Client: The target is an archaeal protein annotated as resembling CcmA, a cell shape protein, and this may be just one domain: MARMARVIQKGSTFYAPKGAYYEGNVRIDGDFIVPARTHFWGRLVVTGRLELGKKSSVALDVECGSAIIGSHARIKGPLVSAGDVSLLDHCVVYTVTAGGKVMLRPDVHVGDVTSADTIIVHGKVKSGKLTGKSMKVLGN

The starting design is an 81-residue minibinder: NLLQKLLDGEFPESIKTTNDLFQYVLDIANKEDAPFIIEITLPEKNDKGEYKVIVKVEAKIKDKDGKIVKKKSKNSIIVKQ

Modelled complex:
Amino acid sequence: MARMARVIQKGSTFYAPKGAYYEGNVRIDGDFIVPARTHFWGRLVVTGRLELGKKSSVALDVECGSAIIGSHARIKGPLVSAGDVSLLDHCVVYTVTAGGKVMLRPDVHVGDVTSADTIIVHGKVKSGKLTGKSMKVLGN
Amino acid sequence: NLLQKLLDGEFPESIKTTNDLFQYVLDIANKEDAPFIIEITLPEKNDKGEYKVIVKVEAKIKDKDGKIVKKKSKNSIIVKQ
Repeated sequence: MARMARVIQKGSTFYAPKGAYYEGNVRIDGDFIVPARTHFWGRLVVTGRLELGKKSSVALDVECGSAIIGSHARIKGPLVSAGDVSLLDHCVVYTVTAGGKVMLRPDVHVGDVTSADTIIVHGKVKSGKLTGKSMKVLGN
Repeated sequence: NLLQKLLDGEFPESIKTTNDLFQYVLDIANKEDAPFIIEITLPEKNDKGEYKVIVKVEAKIKDKDGKIVKKKSKNSIIVKQ
């Protein structure tokens, strides 16, 4: 039996409760703040800003207005954002397409990345094809 | 040392596209432990459909005496896509 944990709404911002997992597709019309270790077994669509907590996972696609993907998170499908995307340390993401900047933190593994603007890389990462208007790479 | 070659404006002949350049720089970054900033900017195409890509480098490198020296460069490479 498929079950979907409830979502807590505070104004125009939505929160996944601690310990949630979602078996089906999830659509949030607004901003969505997801705590650590939350698992999505379907597609995740967030019309506003997505903050995906550390060690969380999405088994399929993510579509969003913008995204901050917490450390050690995994997204097995494409991440498509209208705006900026930040992949925090040790993320594993299939692909990224962003209408804004893409930031890759240390030890990120990602496939192809397309940014309409700048791809910013901090430290050591592994990627597929990179497409953007500029790239900035910072090492320690 | 590949970072020093980049500082000197030396690019392999194998770099034909912007992605070749991005991957080359990413590979340098993945192998280098010295602090650095590498910035690649794609200006508009020229009349031949080529990009004159600007590559700026700042790095803190140890010299032969072990002292930290800050080096900066601004170089360019022509690529077709």

How does it sit?

Consultant: All structures and outcomes here are computed predictions, with nothing measured at the bench. The binder's first strand pairs with the target's last through backbone hydrogen bonds: binder Phe36, Ile38, Ile40 and Leu42 meet target Gly139, Val137, Met135 and Lys133, respectively. The binder's second helix, including Asn19, Phe22, Gln23, Leu26 and Asn30, lies along the target loop from Lys124 to Leu130. This design is the current lead until a candidate beats it.

Client: Taking mutations to the binder in turn, what does Gln23Glu do?

Consultant: It underperforms in silico. Gln23, on the helix, hydrogen-bonds to the backbone of target Gly128, while glutamate holds no lasting contact. The likely reason is that an amide can donate a hydrogen bond and a carboxylate cannot.

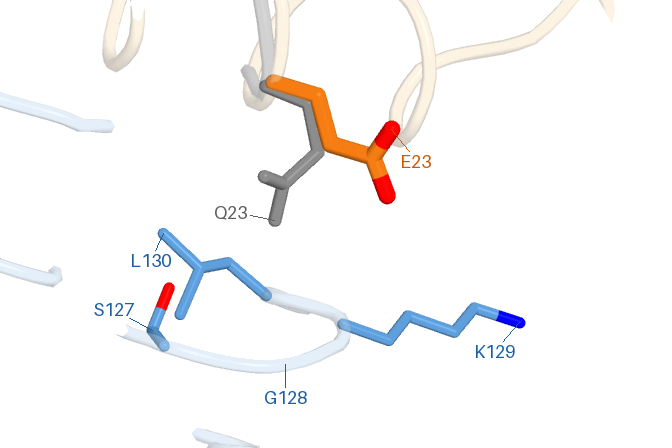
Gln23Glu beside target Ser127 to Leu130, with the old side chain gray, the new one orange and target residues blue. In every panel, a dashed line is a polar contact in that particular model; some don't hold up in repeat predictions, and the text doesn't count them.

Client: What about Thr41Tyr?

Consultant: Predicted affinity is about the same. This strand threonine only grazes target Lys133 and Ser134. Tyrosine rests against Ser134, but covering a small polar residue apparently adds little.

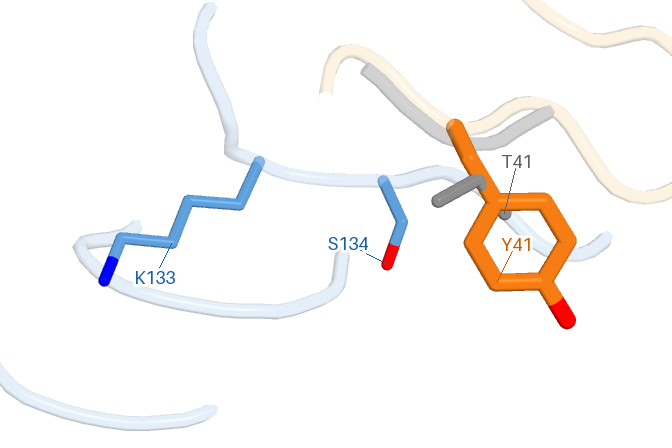
Thr41Tyr with target Lys133 and Ser134.

Client: And Ile38Trp?

Consultant: That is a large predicted loss. Tryptophan keeps the strand's backbone bond to target Val137 and adds side-chain contact there, but binder Ile37 loses touch with target Lys136. The bulky ring may disturb how the strand sits.

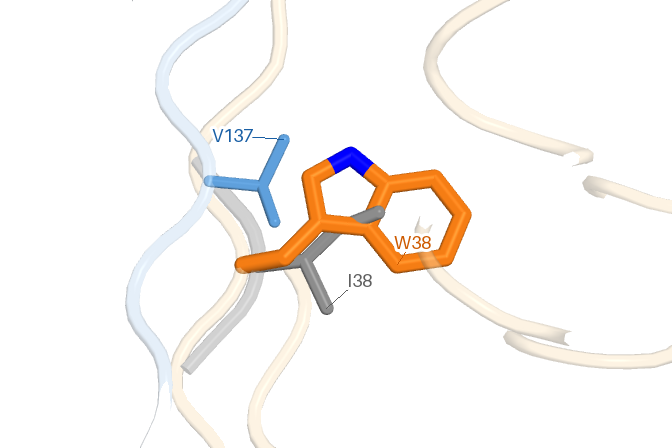
Ile38Trp with target Val137.

Client: How does Phe22Asn fare?

Consultant: It ties with the current lead in silico. The helix phenylalanine lies against target Leu130 and Met135. Asparagine still touches Met135 and bonds to the Leu130 backbone, while binder Asn19 loses its own bond there. The exchanges may cancel out.

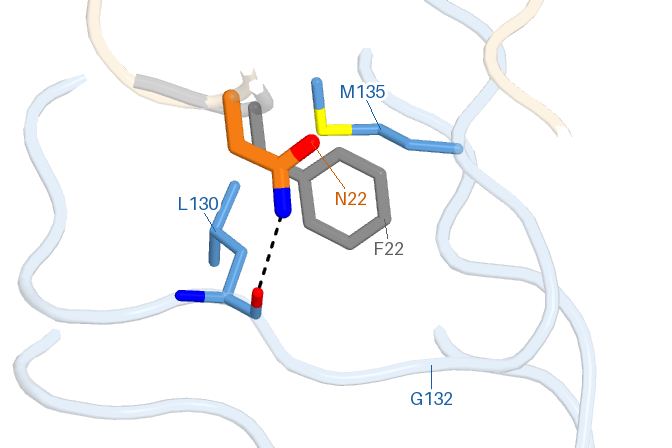
Phe22Asn with target Leu130, Gly132 and Met135.

Client: What happens with Asn19Tyr?

Consultant: The candidate is much less likely to bind, by the model. Both side chains lean on target Lys129, but tyrosine lacks the hydrogen bond to the Leu130 backbone. With Phe22Asn another amide took over that bond; here none does, which may explain the difference.

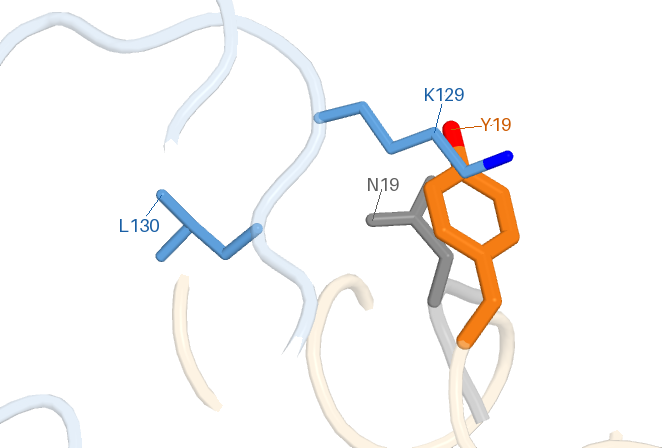
Asn19Tyr with target Lys129 and Leu130.

Client: What about Phe36Ile + Ile40Ser?

Consultant: Predicted affinity is far lower. Both strand positions keep their backbone bonds, but isoleucine gives up the ring's contacts with target Val137, Leu138 and Gly139. Serine also makes position 40 polar, so either mutation could contribute.

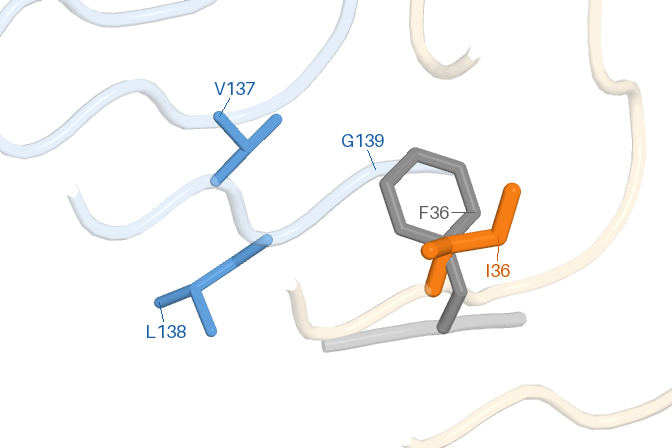
Phe36Ile with target Val137, Leu138 and Gly139.

Client: And Pro35Asp?

Consultant: There is no real predicted change. Proline, in the loop before the strand, rests on the target's terminal Asn140, whereas aspartate merely brushes it and Gly139. That contact seems dispensable.

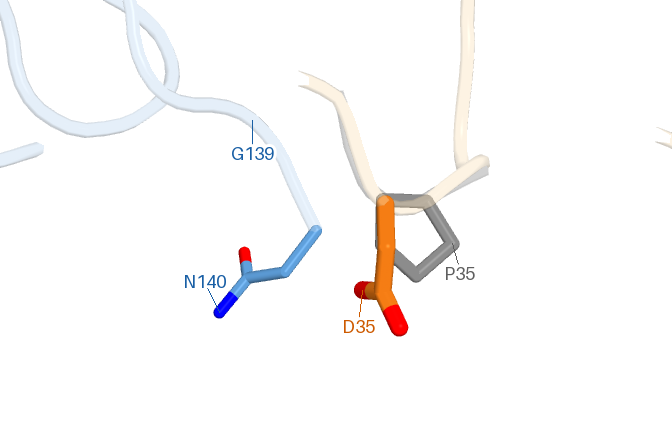
Pro35Asp with target Gly139 and Asn140.

Client: How does Ile40Pro do?

Consultant: It gives a predicted loss. A backbone bond to target Met135 persists and proline adds side-chain contact, so the contacts don't explain it. Proline lacks a backbone NH and may strain the strand.

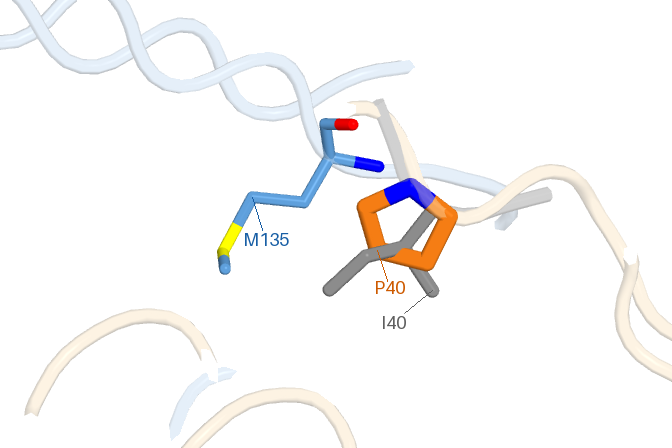
Ile40Pro with target Met135.

Client: What of Leu42Trp?

Consultant: This candidate underperforms in silico. Leucine, just past the strand, touches target Lys133 and bonds to it backbone to backbone. Tryptophan spreads over Gly132, Lys133 and Ser134 but drops that bond, probably a poor trade.

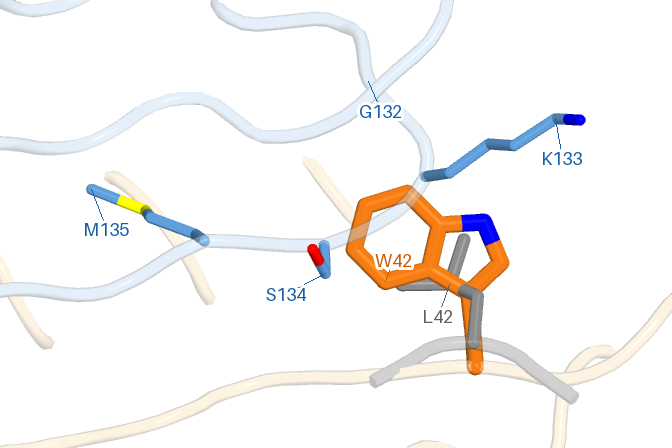
Leu42Trp with target Gly132 to Met135.

Client: And Lys45Ile?

Consultant: Predicted affinity is higher, and it becomes the current lead. Neither side chain at this loop position keeps contact with the target. Elsewhere, binder Leu26 reaches target Val121, and binder Ala29 gains a backbone hydrogen bond to target Lys124. Both also appear with Pro35Asp without benefit, so the cause is unclear.

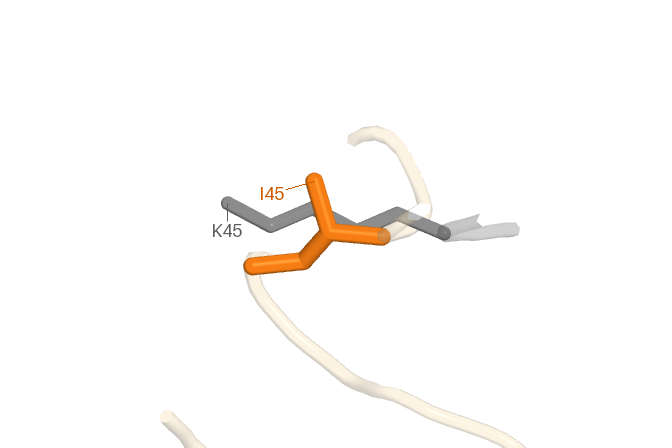
Lys45Ile, with no target residue near enough to draw.

Client: What does Glu32Gln + Ile37Thr do on that background?

Consultant: By the model, it is less likely to bind than the current lead. Loop residue Glu32 has a backbone hydrogen bond to target Lys124, which glutamine scarcely contacts. On the strand, threonine keeps Ile37's contact with target Lys136 but loses Leu138. Less negative charge or less hydrophobic surface could be responsible.

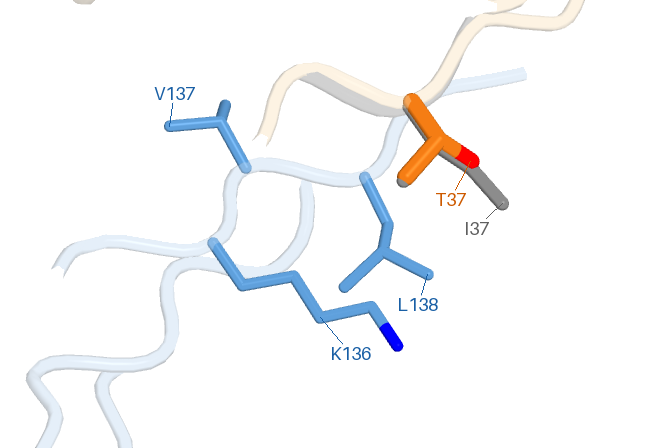
Ile37Thr with target Lys136, Val137 and Leu138.

Client: How about Ile40Ala?

Consultant: Predicted affinity is essentially unchanged. In the current lead, Ile40 both touches target Met135 and bonds to its backbone. Alanine keeps only the bond, which suggests that side-chain size matters little here.

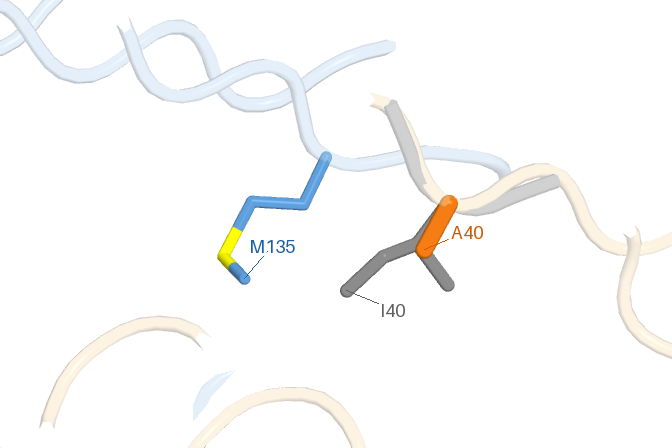
Ile40Ala with target Met135.

Client: And Lys31Pro + Phe36Ile?

Consultant: The pair underperforms badly in silico. Proline removes Lys31's faint contact with target Lys124 and may distort the helix, as binder Asn30 loses its hydrogen bonds to target Lys124 and Val125. Isoleucine again forfeits the ring's contacts with target Val137 to Gly139. Both large losses involving Phe36Ile cast suspicion on it, though neither isolates it.

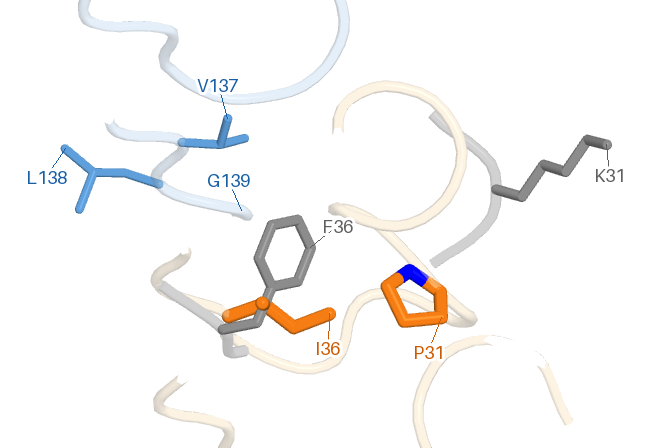
Phe36Ile and Lys31Pro with target Val137, Leu138 and Gly139.

Client: What about Val25Leu + Asn30Asp?

Consultant: It outperforms the current lead in silico and replaces it, keeping Lys45Ile. On the helix, Val25 touches target Met135 and Val137; leucine touches just Val137, while binder Leu26 picks up Met135. Aspartate trades Asn30's hydrogen bonds to target Lys124 and Val125 for a salt bridge with Lys124, and binder Asp33 loses its own. Better hydrophobic fit or better placed charge could account for the predicted gain.

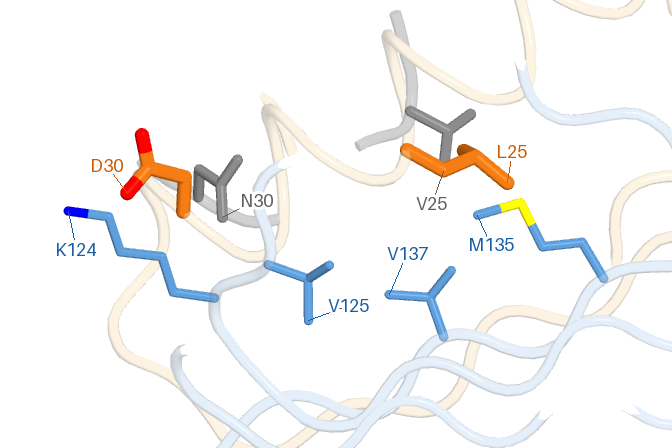
Val25Leu and Asn30Asp with target Lys124, Val125, Met135 and Val137.

Client: How does Ile40Ala behave in this lead?

Consultant: It is again about as likely to bind, by the model. The backbone bond to target Met135 survives without the side-chain contact. Binder Glu39 loses its salt bridge to target Lys136, and binder Leu25 its contact with target Val137, at no evident cost.

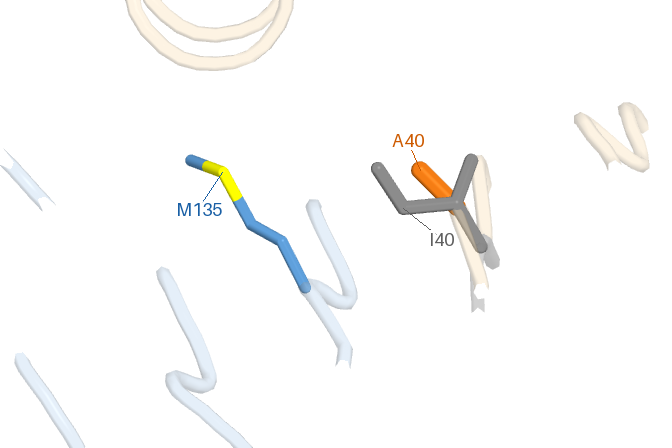
Ile40Ala with target Met135.

Client: And Phe22Leu + Asp33Ala?

Consultant: Predicted affinity falls sharply. Leucine keeps target Leu130 and Met135 but loses Thr131. Loop position 33 hardly reaches target Asn140 either way, yet binder Asp30 loses its salt bridge to target Lys124. Since asparagine was tolerated at 22, losing the ring alone is an uncertain explanation; removing a negative charge may also matter.

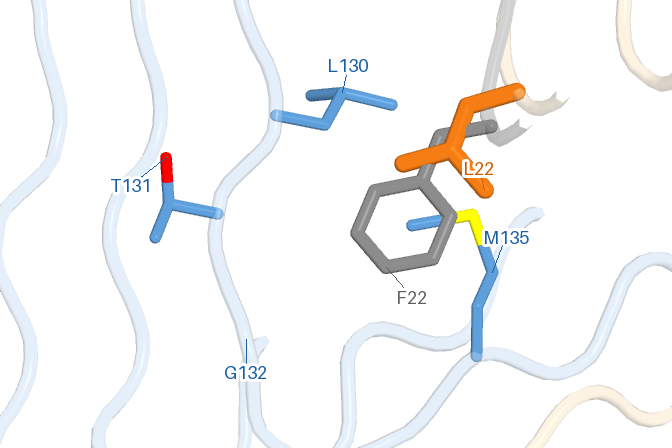
Phe22Leu with target Leu130, Thr131, Gly132 and Met135.

Client: What does Pro35Lys do?

Consultant: It comes out level in silico. Lysine gives up proline's contact with target Asn140 and only skims Gly139. With either charge tolerated, this position looks permissive.

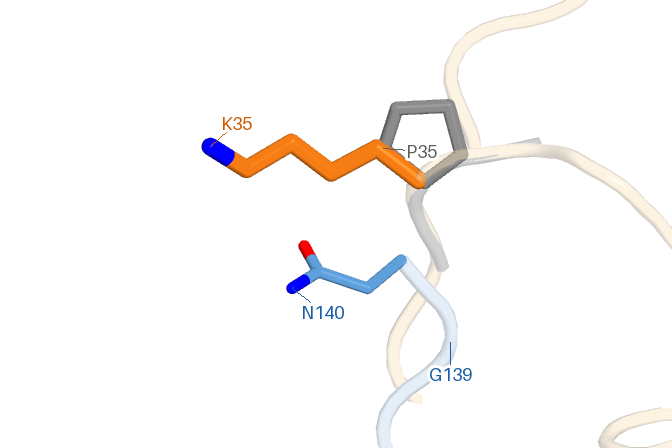
Pro35Lys with target Gly139 and Asn140.

Client: Which design is best overall?

Consultant: The one carrying Val25Leu + Asn30Asp + Lys45Ile, which outperforms the start in silico and has a confidently predicted interface: NLLQKLLDGEFPESIKTTNDLFQYLLDIADKEDAPFIIEITLPEINDKGEYKVIVKVEAKIKDKDGKIVKKKSKNSIIVKQ

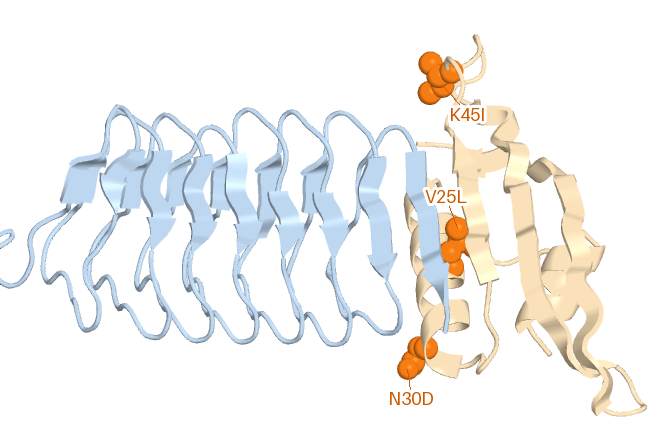
The final complex, with the target pale blue, the binder pale orange and side chains that differ from the start as orange spheres.

Client: So what does this target want from a binder?

Consultant: The predictions favor a strand that pairs with target Lys133 to Gly139 through binder positions 36, 38, 40 and 42. They lean toward an aromatic ring at 36 and a hydrophobic side chain at 37, though that evidence comes from paired mutations.

On the helix, they favor amides at 19 and 23 for the backbone of target Leu130 and Gly128. The best design also sets hydrophobic residues at 22, 25 and 26 against target Val121, Leu130, Met135 and Val137, and an acid at 30 against target Lys124. Leu25 and Asp30 are supported only together, and Ile45 helps for no clear reason.

Position 35 accepts either charge, 40 accepts alanine and 41 accepts tyrosine. The predictions argue against tyrosine at 19, glutamate at 23, tryptophan at 38 or 42, and proline within the strand, where extra contact does not appear to make up for disturbed pairing.